Changing a minibinder against a DUF4431 protein

The target is a DUF4431 domain-containing protein from Sutterellaceae, and the starting design is a helical minibinder of 90 residues. Every structure and binding effect described here is computed, not measured.

Target sequence: MYRWLLAGLLGLTFTLSASAATYRYGTPVSVTGTLGSRQGVDCCNMGKEEVVEFPAIILDHPINTIPADRQDEEGPVNGVLIMQLVMGNDSQWKFYKNNQGHRARLTCSMFVAQTGHHLTQVLCNVDSMKKASPKDTFR

Starting design: MRFLQRFKRSGDDAELERVAEELARIAPGRVTKAEARKYLEIAHRYSAGYNSPESLLDDFLYLVAKKLGLRGEARRRLFAEVRRELARLR

This is the structural model for those sequences.
Amino acid sequence: MYRWLLAGLLGLTFTLSASAATYRYGTPVSVTGTLGSRQGVDCCNMGKEEVVEFPAIILDHPINTIPADRQDEEGPVNGVLIMQLVMGNDSQWKFYKNNQGHRARLTCSMFVAQTGHHLTQVLCNVDSMKKASPKDTFR
Amino acid sequence: MRFLQRFKRSGDDAELERVAEELARIAPGRVTKAEARKYLEIAHRYSAGYNSPESLLDDFLYLVAKKLGLRGEARRRLFAEVRRELARLR
């Protein structure tokens, strides 16, 4: 291998280390972003579509998601920037409402939209929520 | 929807299969029995907080419409058609 080829490989390696993070569905992972509600069309309530507001995280950086294993029928999604939040309890809802517009760090178990109540391609099933720390990068 | 109410209370594989067979019969040529069972399982699993028979039916019909590539007015027509047929069975 010539010295130029090795130098080119090293340069490529550093570039790849800046790639978007990739996560498997169903495994708790930490993500950082800004909490805020978005609008979407919910299908359905008593057979009717409704415009609703849904809770979301707008990620600091796009991520990629991939199947949990060979049996997982959830397909890969590239460039996920926004996820609808599925709250597990009233405490998480209270945190969300009190922190809209602010950066947070969430632990998510992610999944692909299954029903008409799922308004983003990938959703965050919220395991925990906290304010973002100084170590959490904005970028 | 009385037969969906039994499914919701039971969650039993036998009840799920029977409900899936009835729904496949009401919407012939649009959903196989195996697909109906799969969609009811998805609807049941992901309908936390929406435990009414109407919510379960809405989620099931959404999945049927998605399989068929139906959106907007065509989806609304599917919903209306299936609900009309279910009303006839009472």

The binder sits mainly against two target loops. At the loop running from C43 to E49, binder R75 and R76 form salt bridges with E49, F79 lies against C44 and G47, and D58 hydrogen bonds to the backbone. At the loop from Q114 to H118, binder Y46 touches both ends as well as nearby target F111, while D59 hydrogen bonds to H117. Binder Y62 spans the two loops, and binder K38 pairs with target E73. Each mutant is made from the current lead, the best design so far, and all changes are in the binder.

1. With F3D, A48L and R76I, the mutant comes out ahead in the prediction and becomes the current lead. Leucine at loop position 48 reaches target V86 and H117, where alanine had no lasting contact. In helix 5, isoleucine 76 trades the salt bridge with target E49 for packing against G47 and K48. Position 3 stays off the interface. Binder R75 also gains a hydrogen bond to the backbone of target G47, while binder Y50, E54 and D58 lose some packing. The new nonpolar contacts plausibly help, but no single change can take the credit.

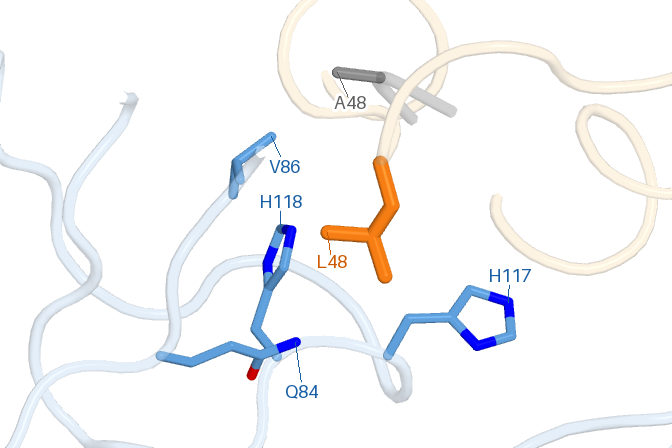
A48L near target Q84, V86, H117 and H118, with the old side chain in gray, the new one in orange and target residues in blue. The close-ups each come from a single predicted structure, whose polar contacts are dashed; the text follows the consensus of the predictions, so the two can differ.

2. K8A in helix 1 and E17D in helix 2 move the design ahead in the prediction, and both are carried forward. Neither position holds a contact with the target before or after, so the interface does not explain the gain.

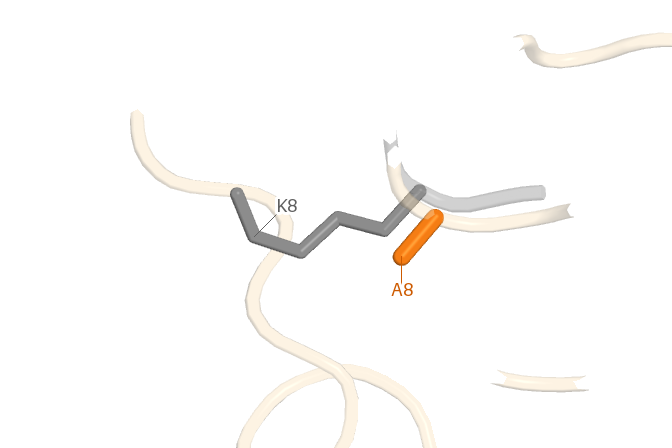
K8A, with no target residue near enough to draw.

3. R75K, in helix 5, comes out far behind the current lead in the prediction. Lysine still lies against target C43 and C44 and pairs with E49, but the hydrogen bond to the G47 backbone is gone. Positive charge alone seems insufficient: arginine's branched tip can serve a carboxylate and a backbone carbonyl at once.

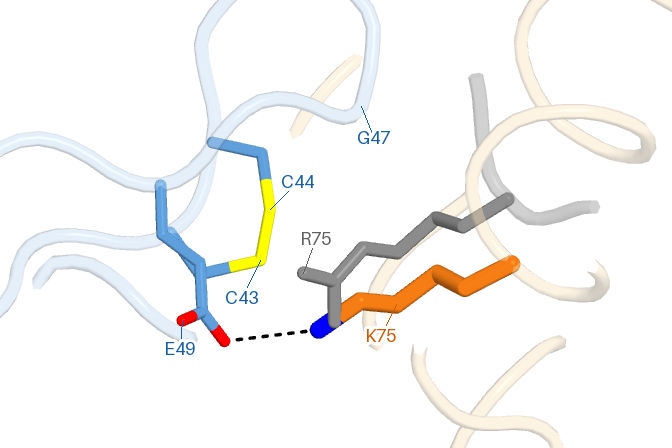
R75K beside target C43, C44, G47 and E49.

4. The prediction puts F79Q, also in helix 5, far behind. Phenylalanine covers target C44, M46 and G47, whereas glutamine only grazes the loop. Binder R75 also loses its hydrogen bond to target G47, suggesting that the ring both supplies a nonpolar surface and helps its neighbors sit properly.

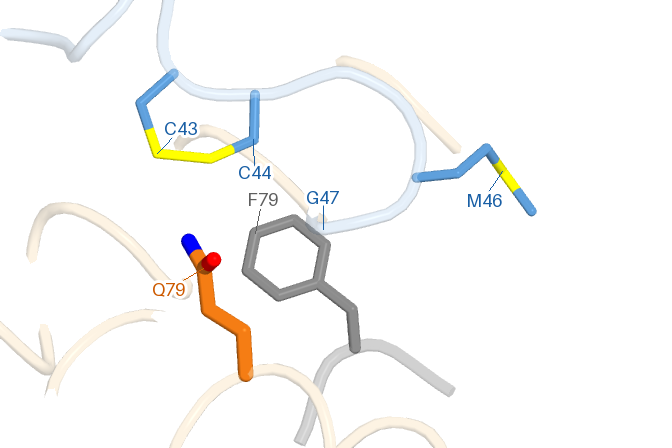
F79Q beside target C43, C44, M46 and G47.

5. Together, R75E and F79R fall far behind in the prediction. The binder cannot be placed reliably, so there are no new contacts to read. An acid near target E49 and a charge replacing the phenylalanine ring are both plausible causes.

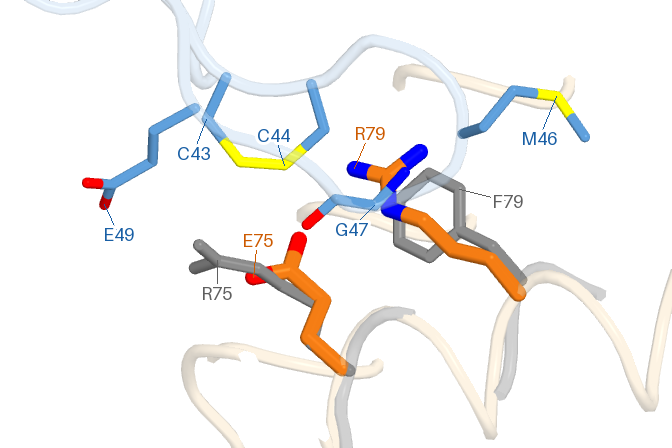
R75E and F79R with target C43, C44, M46, G47 and E49.

6. R75F trails the current lead by a wide predicted margin. The ring preserves packing against target C43 and C44, but can form neither the salt bridge nor the backbone hydrogen bond. Binder I76 also comes away from target G47 and K48. Bulk appears to be a poor substitute for arginine's polar tip.

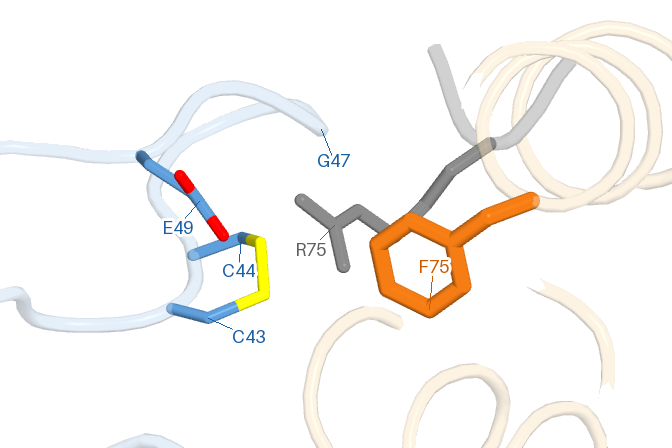
R75F beside target C43, C44, G47 and E49.

7. The mutant carrying D59M, R71A and R83K lands far behind in the prediction, with no dependable placement on the target. In the current lead, D59 in helix 4 touches target T115 and hydrogen bonds to H117, R83 in helix 5 touches target M46, and loop residue R71 has no regular partner. Methionine cannot reproduce aspartate's hydrogen bond, though its share of the loss is unknown.

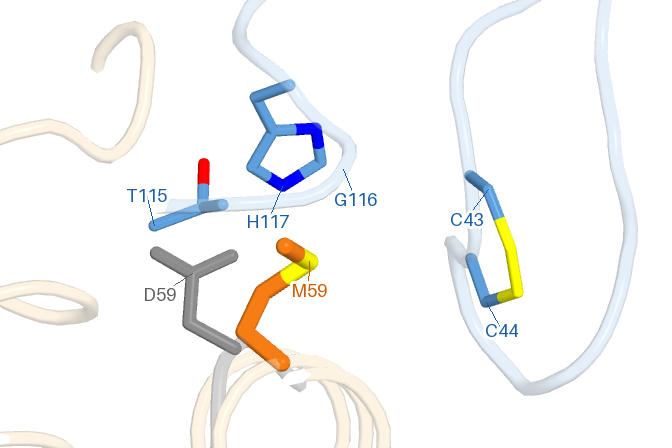
D59M with target C43, C44, T115, G116 and H117.

8. Y46E with D58H comes out far behind in the prediction, and how it sits is uncertain. In the current lead, Y46 in helix 3 rests against target F111 and Q114, while D58 only brushes target C44 and M46. Putting a charge beside the nonpolar F111 ring may be costly, but the histidine could also contribute.

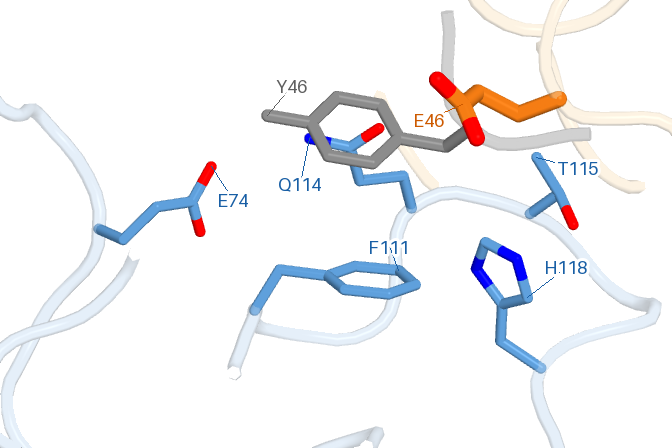
Y46E among target E74, F111, Q114, T115 and H118.

9. For K38Y plus D59E, the prediction is far behind the current lead, and no trustworthy arrangement emerges. K38, in helix 3, has only a glancing contact with target E73 beforehand. Glutamate keeps the charge at 59, but its extra length might spoil the fit to target T115 and H117. The two effects cannot be separated.

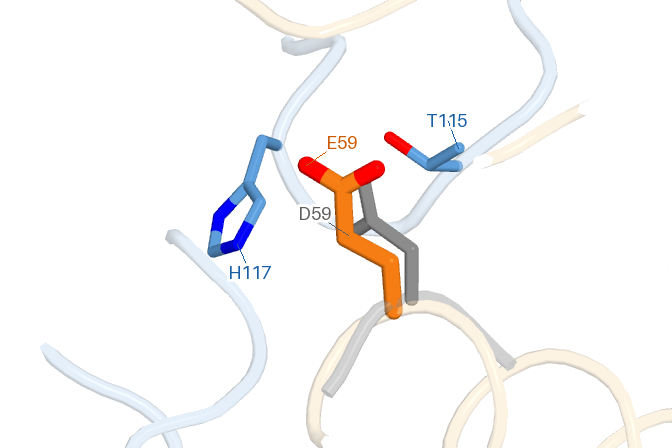
D59E beside target T115 and H117.

10. R75Y drops the design far behind in the prediction. Tyrosine lies against target C44 and G47, but its hydroxyl recovers neither of arginine's polar links, and binder I76 and F79 lose packing too. As with lysine and phenylalanine, simply touching this loop seems not to be enough.

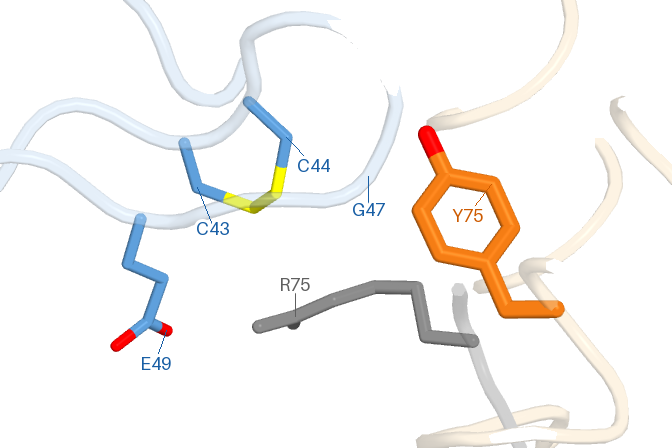
R75Y beside target C43, C44, G47 and E49.

11. Combining L48F, R75E and I76A leaves the mutant far behind in the prediction. Phenylalanine 48 keeps target V86 and exchanges H117 for F111 and N125. Alanine 76 loses the isoleucine's contacts, and glutamate 75 brings its negative charge close to target E49. Repulsion is a likely contributor, so this says little about L48F alone.

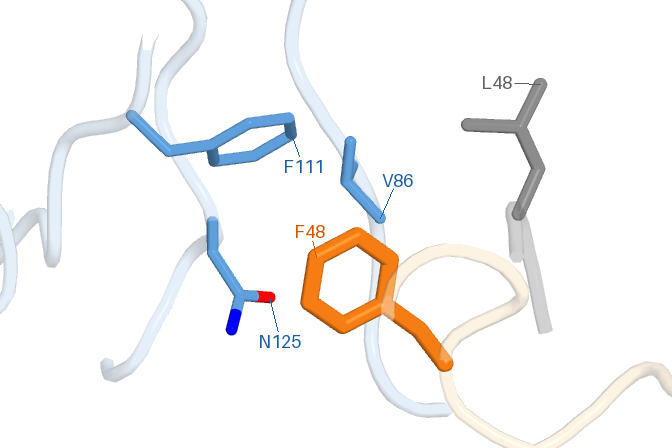
L48F with target V86, F111 and N125.

12. D59N and R75D together finish far behind in the prediction, without a well-defined position on the target. Asparagine removes a charge beside target H117, and aspartate puts a short acid where arginine paired with target E49. The latter fits the other losses at 75, but D59N is not tested alone.

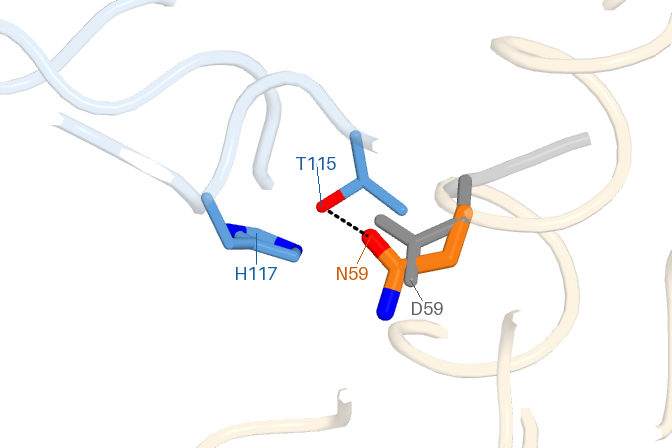
D59N beside target T115 and H117.

13. R83M comes out ahead in the prediction and becomes the current lead. Both side chains rest against target M46, but methionine offers a flexible, uncharged surface that probably suits this nonpolar partner better. Binder D58 also gains a hydrogen bond to target H117, which may account for part of the improvement.

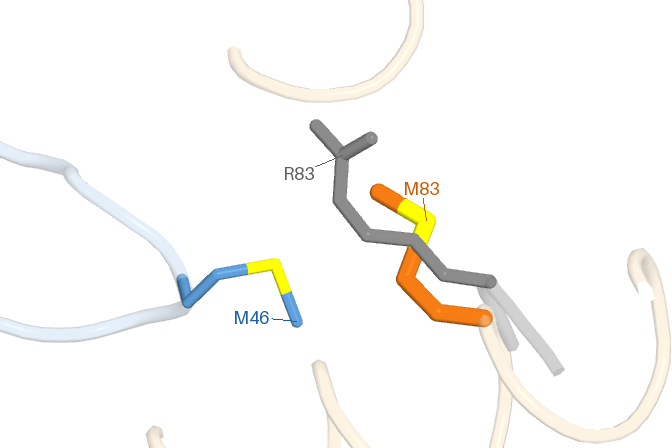
R83M beside target M46.

14. With S55Y, G69K and R75E, the prediction falls far behind the new lead. Positions 55, in helix 4, and 69, in a loop, make no lasting contact either way. Glutamate 75 merely skims target C44, giving up arginine's links to G47 and E49. Binder Y62, I76 and F79 lose packing on the same loop, and new contacts from binder Y50 to target G88, N89 and D90 apparently do not compensate.

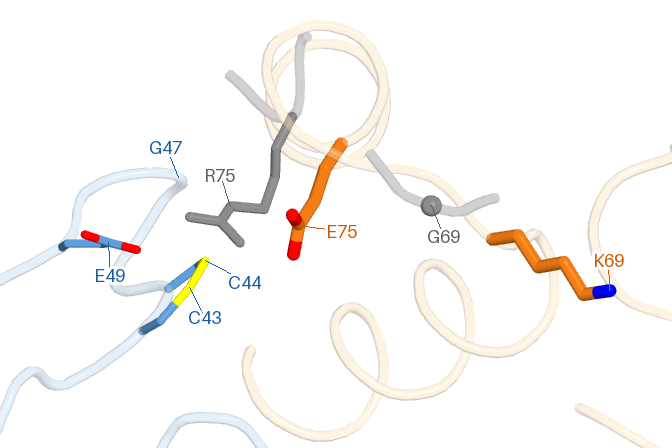
R75E and G69K with target C43, C44, G47 and E49.

15. I76V comes out about level in the prediction, and the current lead keeps isoleucine. Valine is one carbon smaller but still meets target G47 and K48, so either branched side chain seems adequate.

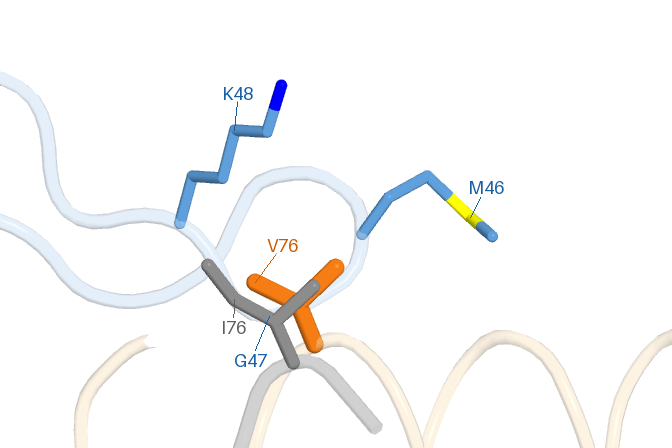
I76V beside target M46, G47 and K48.

16. The prediction places Y46Q far behind. Glutamine still touches target F111, keeps the backbone hydrogen bond to H118 and even adds a hydrogen bond to Q114. These contacts do not readily explain the loss, though tyrosine's broad ring may fill the site better than a slender amide.

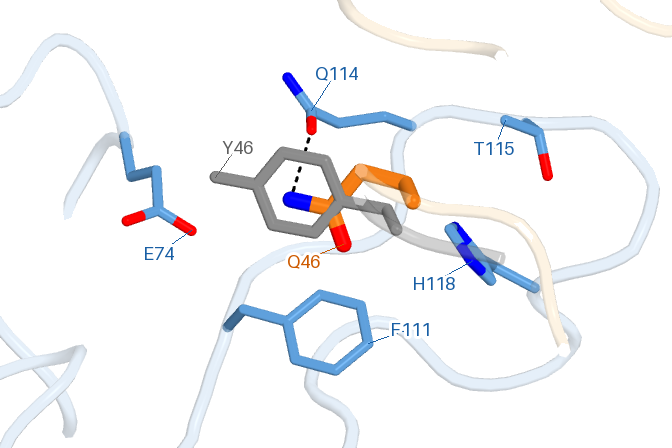
Y46Q among target E74, F111, Q114, T115 and H118.

17. Y46W, I76V and F79V together end up far behind in the prediction, with no reliable model of the complex. Since I76V is tolerated alone, suspicion falls on the others. Tryptophan may crowd the site by target F111, and valine 79 may be too short to cover target C44, M46 and G47.

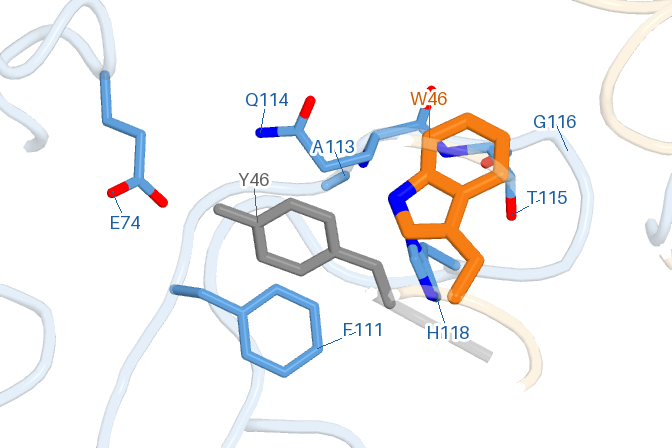
Y46W with target residues including F111, Q114 and H118.

18. The combination of Y62K, R75Y and M83Y comes out far behind in the prediction, and its placement is unresolved. It removes the helix 4 ring that spans target C43, T115 and G116, and alters the partner of target M46. R75Y is already very costly alone, so the other two changes cannot be judged.

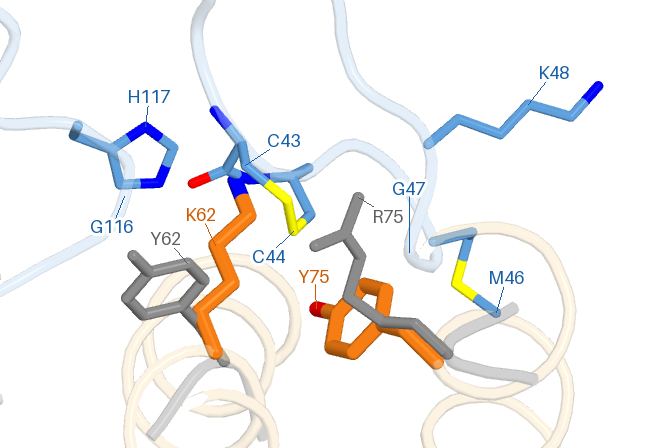
Y62K and R75Y with target residues including C43, C44, G47 and G116.

The best design overall is mutant 13, carrying F3D, K8A, E17D, A48L, R76I and R83M. It comes out far ahead of the starting design in the prediction, and its interface is modelled with confidence.

Final design: MRDLQRFARSGDDAELDRVAEELARIAPGRVTKAEARKYLEIAHRYSLGYNSPESLLDDFLYLVAKKLGLRGEARIRLFAEVMRELARLR

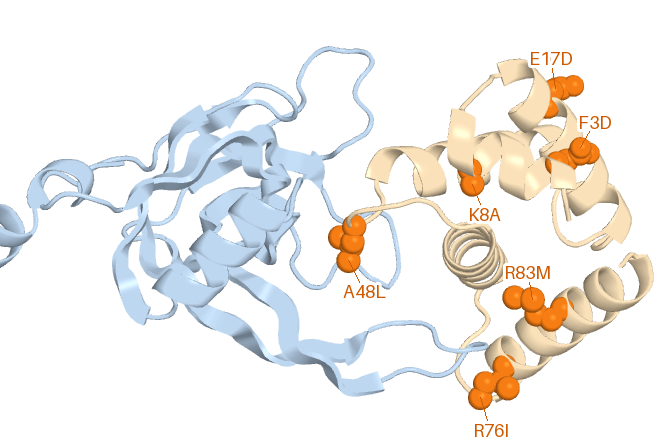
The final complex, with the target in pale blue, the binder in pale orange and side chains that differ from the start as orange spheres.

Against this target, the predictions favor a close fit between helix 5 and the target's C43 to E49 loop. Binder position 75 calls for arginine, which combines packing, a backbone hydrogen bond and a salt bridge. Around it, nonpolar side chains do well: phenylalanine at 79, methionine at 83, and isoleucine or valine at 76.

At the target's Q114 to H118 loop, the predictions favor keeping binder Y46. The best design also uses leucine at 48, aspartates at 58 and 59, and tyrosine at 62, although no mutant isolates their contributions. The changes to avoid are replacing R75, even with lysine, placing an acid near target E49, and trading the rings at binder positions 46 or 79 for a flexible polar side chain such as glutamine.